# Designing a minibinder for a CHRD domain-containing protein

An arginine, set among histidines and acidic side chains, distinguishes this site on a CHRD domain-containing protein from unclassified Acidobacteriota. Every structure and effect on binding described here comes from computation, not experiment.

Target sequence: MKRIAALTCAAALLGGCGSSPTTPTNTQPNTIVFTAQLSAANEVPPITNADANARGTATITFNLTRDAAGTITAATVNFVYNLNGFPAGALIRLSHIHEGAAGVAGGVRIDTGLTPATAITLADGTATNVTFSNVSVKPEDLQLVVAIIANPSNYYFNVHSALNPSGAVRGQLVKQ

Starting minibinder: MLVYKKKVISKSNIRNFVKIYKLKNGKYKLIILQEFNDLLYIDHEFVFDTLGEAKKFIKQFFK

Predicted structure:
């Protein structure tokens, strides 16, 4: 099955009419998925303590609502991530999307809602399917969603530990 | 010793409190506190050799 660029007729036919297929206009999907490969090696500042071998993966799903013009009018975000390679008993206290290119630390743009009060203990240095669902993007921040979609590599997912308050693992966002 | 503090509202309308402390070893500890639900959490903490480096980091961090 080829995902066809506009120049070649690729057989997405409607029955019975003989109409030429049109390349779908970018009707702006309402679900957009990003992944991040998380590593202590990506952190700023560098990790020099017991979290140095920590890794993980994150899947970040944007669920969008659009008006008739295609403008995003609401967004929610689902976060699911896996962690490994932490020391046993590591405490995970915050997780966020931050703005910053690789090697650059930047401010929080989207907070998962994890707080030190709900911190996660990694009893064996791992966690699977850590989940934060239906995180609302504030109306004043909807242009951020446009920016992330346009340039995901300028944003990273960061997981903060008690041992590394600035972050223990990070990875840049990759659109799927 | 506290040598710098600033309140910053980020591009995502998150209130942050930025503090720099001069340490006994002559280095500078930066702390960025993020506000969430009226509580403050350390979002970033790092030690720099100079005050200028710490201030440069803050400028880029909130750019």
């Amino acid at each position: 099955m080829k995902r066809i660029a506009a120049l070649t007729c690729a057989a997405a036919l409607l029955g019975g009419c003989g109409s030429s297929p049109t390349t779908p206009t970018n009707t702006q999907p309402n679900t957009i998925v990003f992944t991040a490969q998380l590593s202590a090696a990506n952190e700023v500042p560098p990790i020099t303590n017991a979290d140095a071998n920590a890794r993980g993966t994150a899947t970040i799903t944007f669920n969008l609502t659009r008006d008739a013009a295609g403008t995003i009018t609401a967004a929610t975000v689902n976060f699911v991530y896996n962690l490994n390679g932490f020391p046993a008993g590591a405490l995970i206290r915050l997780s966020h999307i931050h703005e910053g290119a690789a090697g650059v630390a930047g401010g929080v743009r989207i907070d998962t809602g994890l707080t030190p009060a709900t911190a996660i203990t990694l009893a064996d240095g791992t966690a699977t399917n850590v989940t934060f669902s239906n995180v609302s993007v504030k109306p004043e921040d909807l242009q951020l969603v446009v920016a992330i979609i346009a340039n995901p590599s300028n944003y990273y997912f960061n997981v903060h530990s008690a041992l590394n308050p600035s972050g223990a693992v990070r990875g840049q966002l990759v659109k799927q | 010793m506290l040598v710098y503090k600033k309140k910053v509202i980020s591009k995502s309308n998150i209130r942050n409190f930025v503090k720099i402390y001069k340490l006994k070893n002559g280095k500078y500890k930066l702390i960025i506190l993020q506000e969430f639900n009226d509580l403050l959490y350390i979002d970033h903490e790092f030690v720099f050799d100079t005050l200028g480096e710490a201030k440069k980091f803050i400028k880029q961090f909130f750019k």

Each candidate is compared with the working design, the best so far. Residues belong to the binder unless marked as the target's.

## Q34Y and F36K

Q: What do tyrosine and lysine do on strand 3?

A: The modelled interaction gets much stronger. Tyr34 keeps glutamine's hydrogen bonds to target His96 and Asp111 and adds packing against target Leu94, His96 and Val108. Lys36 gives up phenylalanine's contacts with target Gly113 and Thr115 but forms a salt bridge with target Asp111. Either the larger contact surface or the charge pairing could explain the gain. Both substitutions enter the working design.

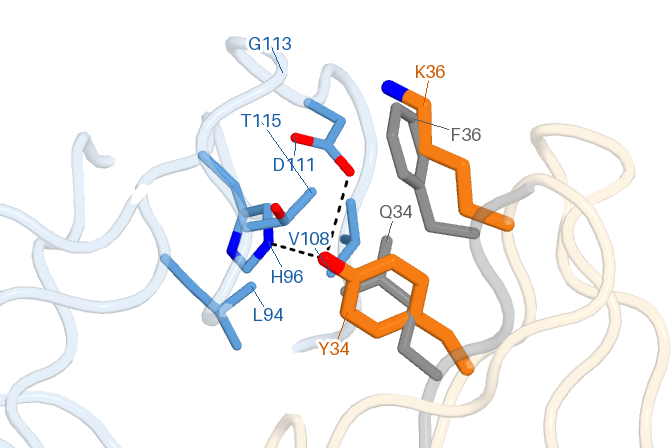
Q34Y and F36K near target His96 and Asp111, with old side chains gray, new ones orange and target residues blue. Here and below, any dashes link polar atoms that lie close in one sampled model; a bond that most other predictions lack is treated as absent in the text.

## I14V and F61W

Q: What follows from shrinking Ile14 on strand 2 and enlarging Phe61 on the helix?

A: This candidate is predicted to bind much worse. Valine, one carbon shorter, loses isoleucine's packing against target Val108. Trp61 meets the same target loop as phenylalanine, Ala105 through Gly107, so its extra bulk finds no new partner.

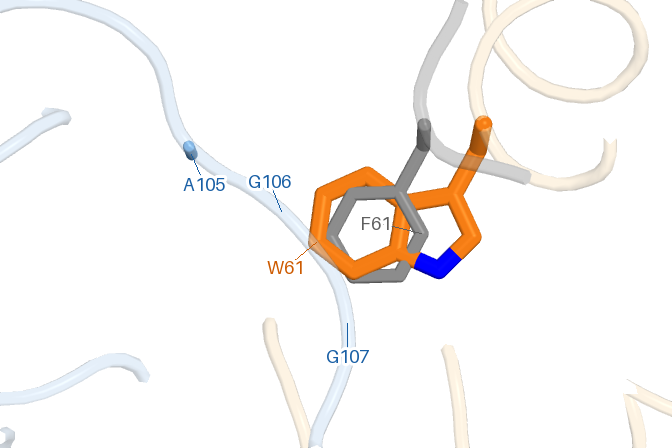
F61W beside target Ala105, Gly106 and Gly107.

## E45Q and F61I

Q: How does a neutral position 45 fare with a branched position 61?

A: The pair is predicted to impair binding greatly. Glu45, on strand 4, originally touches target Pro165, while Phe61 lies against the target's glycine-rich loop. A flat ring may suit that exposed backbone better, but the candidate cannot be placed reliably.

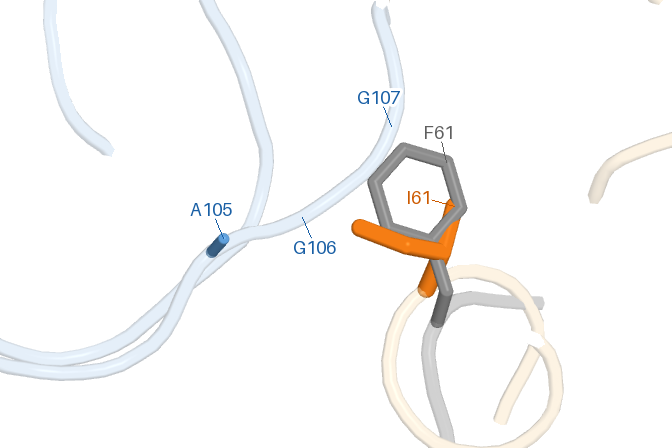
F61I beside target Ala105 through Gly107.

## S12R and F61S

Q: What if loop residue Ser12 becomes arginine and Phe61 becomes serine?

A: Predicted binding is far worse, and the new arrangement is uncertain. Ser12 hydrogen-bonds to target Arg109, which might repel an incoming arginine. Serine at 61 also lacks the ring that covers the target loop.

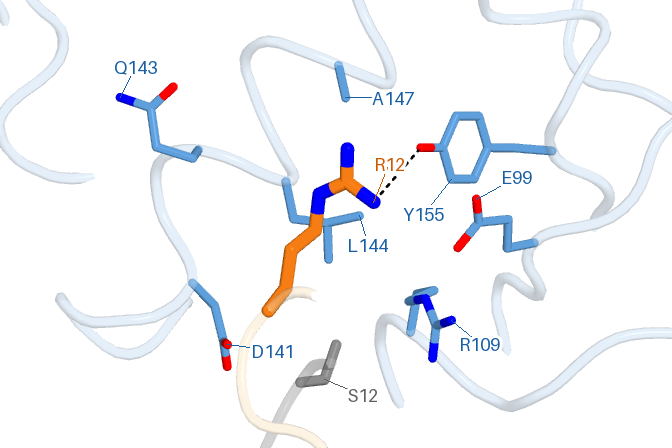
S12R near target Glu99, Arg109 and Asp141.

## H44E and F46W

Q: How does strand 4 respond to an acid and a larger ring?

A: The modelled interaction becomes much weaker. In the working design, His44 touches target Ser166 and Phe46 meets target Val44 and Pro45. Charge or crowding could be responsible, though no dependable structure shows which.

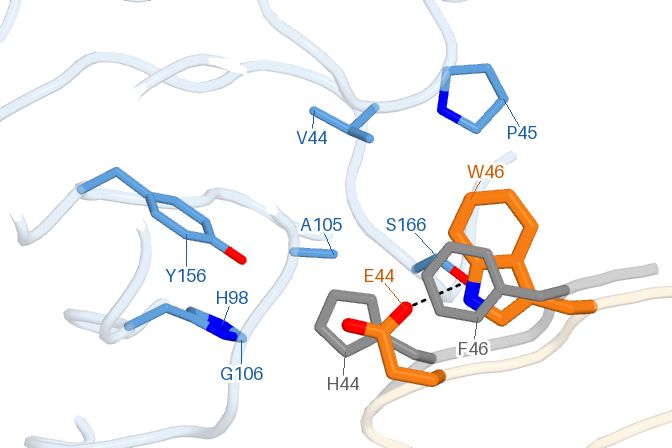
H44E and F46W near target Val44, Pro45 and Ser166.

## D43A and E45R

Q: What happens when two acids leave strand 4?

A: The candidate is expected to bind far worse. Asp43 and Glu45 use their backbones to hydrogen-bond with target His160 and Ser166, respectively. Such bonds could survive side-chain changes, and with the new geometry uncertain, the contacts leave the loss unexplained.

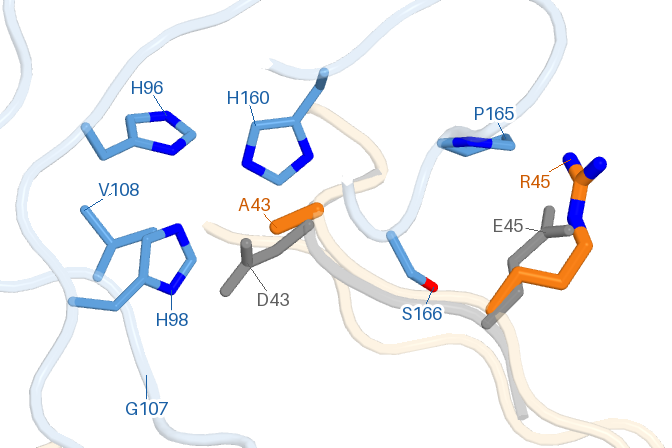
D43A and E45R near target His160, Pro165 and Ser166.

## N13G and H44E

Q: What comes of glycine on strand 2 with glutamate at 44?

A: Computed binding weakens sharply, with no trustworthy placement. Asn13 only grazes target Lys138 and Glu140, so glycine may act by loosening the strand. Glu44 would introduce negative charge where histidine meets target Ser166.

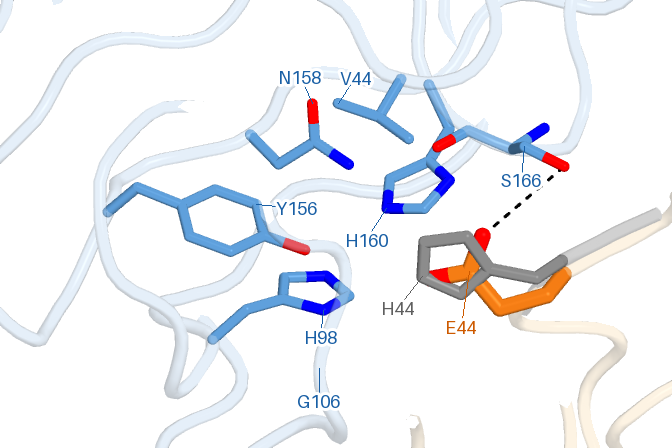
H44E near target His98, His160 and Ser166.

## K11Y and I42S

Q: How do tyrosine in the loop and serine on strand 4 compare?

A: They are predicted to impair binding severely. Tyr11 still rests against target Arg109 but loses lysine's salt bridge to target Glu99. Nearby, Ser12 loses a hydrogen bond to target Arg109, and Ile14 leaves target Val108. Position 42 makes little contact either way, suggesting that the loop change matters more.

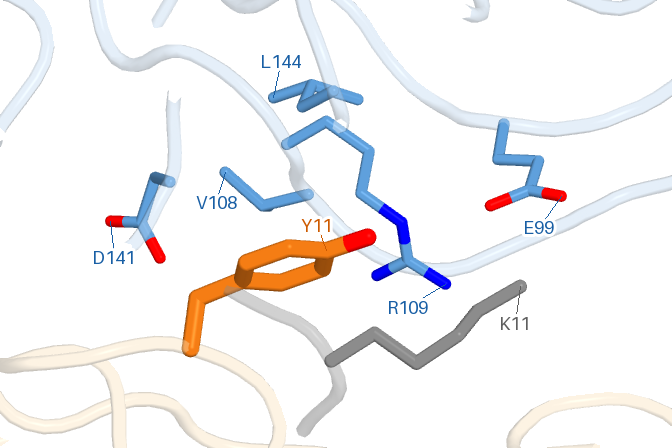
K11Y near target Glu99 and Arg109, with the old binder laid onto the new pose.

## K11E and H44S

Q: What if the charge at 11 is reversed and His44 shrinks?

A: The modelled interaction gets far weaker. Glu11 faces target Glu99 with like charge, probably turning attraction into repulsion. Ser44 preserves histidine's contact with target Ser166.

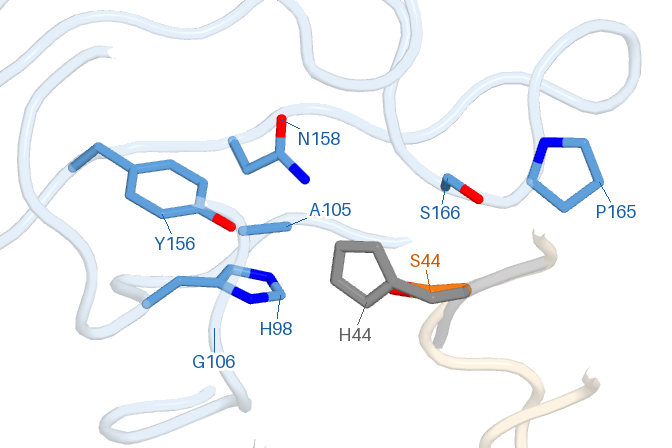
H44S near target His98 and Ser166.

## I42K and H44T

Q: What do lysine and threonine bring to strand 4?

A: Much worse binding is predicted. Ile42 merely brushes target Leu94 and Pro165, while His44 contacts target Ser166. Threonine may fill histidine's space poorly, but the candidate's structure is too uncertain to tell.

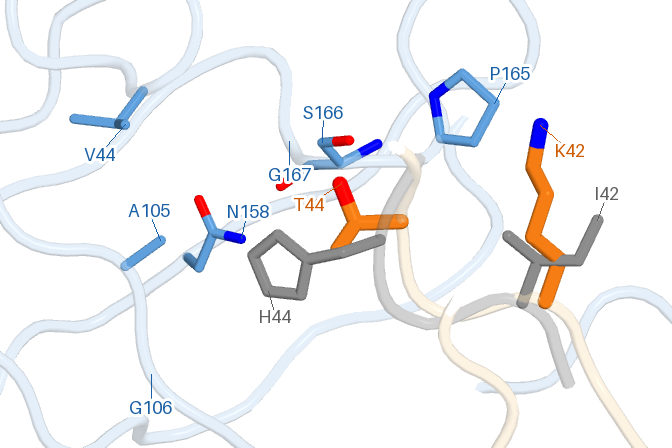
I42K and H44T near target Pro165 and Ser166, with the candidate laid onto the earlier pose.

## K11R and Y34W

Q: How do a larger base at 11 and a larger ring at 34 perform?

A: This pair is predicted to bind far worse. Arg11 retains the salt bridge to target Glu99 but stops packing against target Arg109. Trp34 still touches target His96 and Val108, yet loses the hydrogen bonds to target His96 and Asp111. Ring size apparently cannot replace tyrosine's hydroxyl.

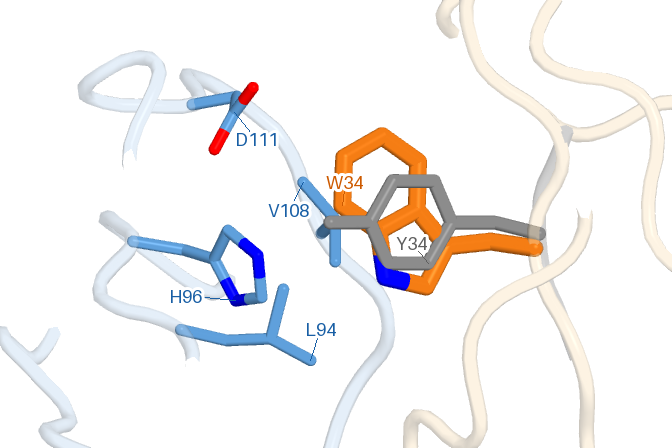
Y34W among target Leu94, His96, Val108 and Asp111.

## Y34Q and H44E

Q: What results from restoring Gln34 alongside glutamate at 44?

A: The computed interaction is much weaker. Gln34 keeps the hydrogen bonds but loses tyrosine's packing against target Leu94, His96 and Val108, suggesting that the ring matters too. Glu44 still touches target Ser166 but may share responsibility, since every candidate carrying it fares poorly.

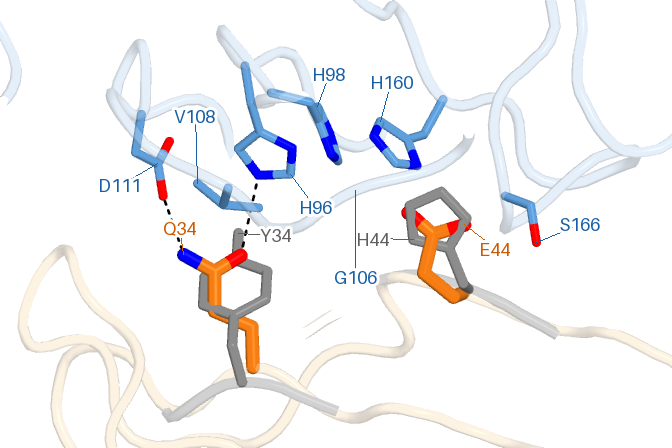
Y34Q and H44E near target His96, Asp111 and Ser166.

## Y41F and I42Q

Q: What if Tyr41 loses its hydroxyl and position 42 turns polar?

A: Predicted binding is about the same, and the working design stays. Phe41 covers target Leu94, Thr115 and Pro116 as tyrosine does, so the hydroxyl seems dispensable. Gln42 makes fuller contact with target Pro165 without evident benefit.

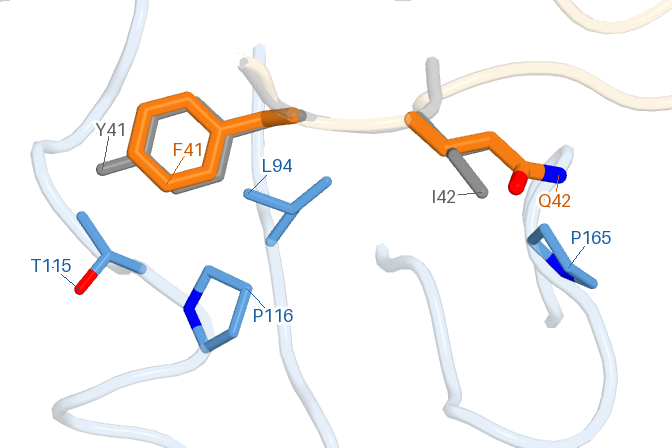
Y41F and I42Q near target Leu94, Thr115, Pro116 and Pro165.

## D43K and E45D

Q: How does a charge reversal at 43 combine with a shorter acid at 45?

A: The substitutions are expected to impair binding greatly. The original residues' backbone bonds to target His160 and Ser166 may be disturbed, but without a reliable model the cause remains open.

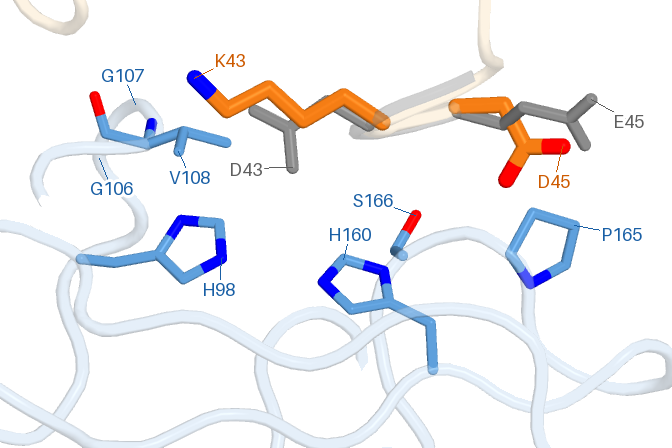
D43K and E45D near target His160 and Ser166, with the candidate laid onto the earlier pose.

## F57W and F61Y

Q: What do larger, more polar rings do on the helix?

A: The modelled interaction weakens greatly. Phe57 skims target Ala105, and Phe61 covers target Ala105 through Gly107. The replacements may fit this loop poorly, although their positions are unresolved.

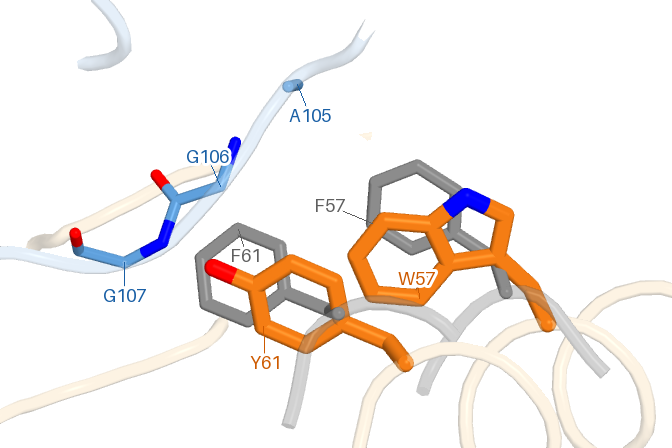
F57W and F61Y beside target Ala105 through Gly107.

## S12N and F46V

Q: What follows from an amide at 12 and a smaller hydrophobic residue at 46?

A: Together they are predicted to improve binding. Asn12 keeps serine's bonds to target Arg109 and adds one to the backbone of target Val108, plausibly through its longer reach. Val46 loses target Val44 but retains target Pro45. His44 and Phe57 now settle against target Ala105, and Gln60 against target Val104. Neither substitution can be credited alone, and both are carried forward.

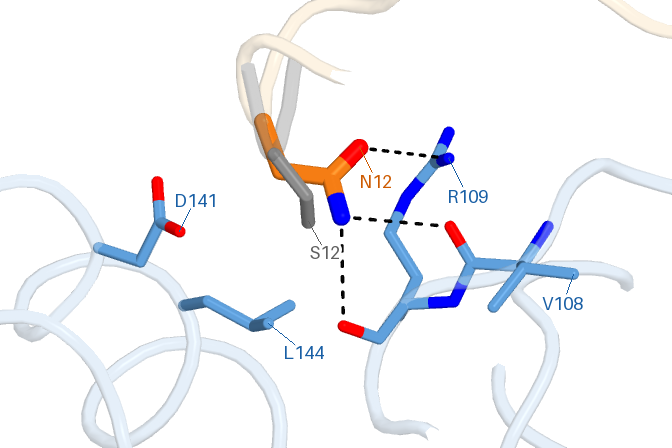
S12N near target Val108 and Arg109.

## The resulting design

The best design overall carries S12N, Q34Y, F36K and F46V and is predicted to bind far better than the start.

Final sequence: MLVYKKKVISKNNIRNFVKIYKLKNGKYKLIILYEKNDLLYIDHEVVFDTLGEAKKFIKQFFK

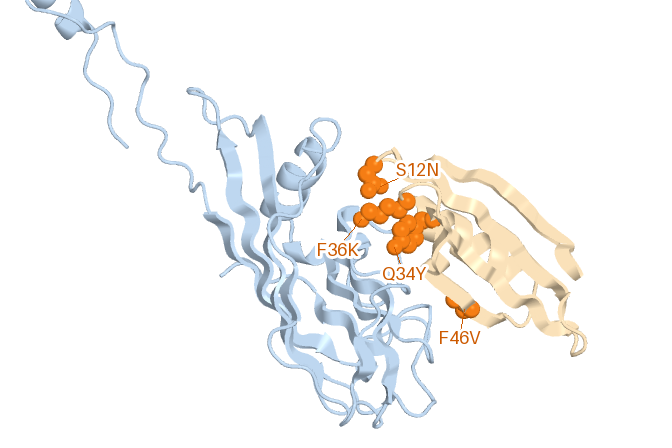
The final complex, with the target pale blue, the binder pale orange and substituted side chains as orange spheres.

## What this target wants

The predictions favor Tyr34, which combines packing with hydrogen bonds to target His96 and Asp111, and lysines at 11 and 36 facing target Glu99 and Asp111. They also favor an amide at 12 and isoleucine at 14 along target Val108 and Arg109, an aromatic ring at 41, and phenylalanine at 61 against the glycine-rich loop. Alongside Asn12, a small hydrophobic residue suffices at 46.

They disfavor removing the positive charge at 11 or replacing Tyr34, Asp43, His44, Glu45 or Phe61. Because the substitutions come in pairs, each single-position preference remains an inference.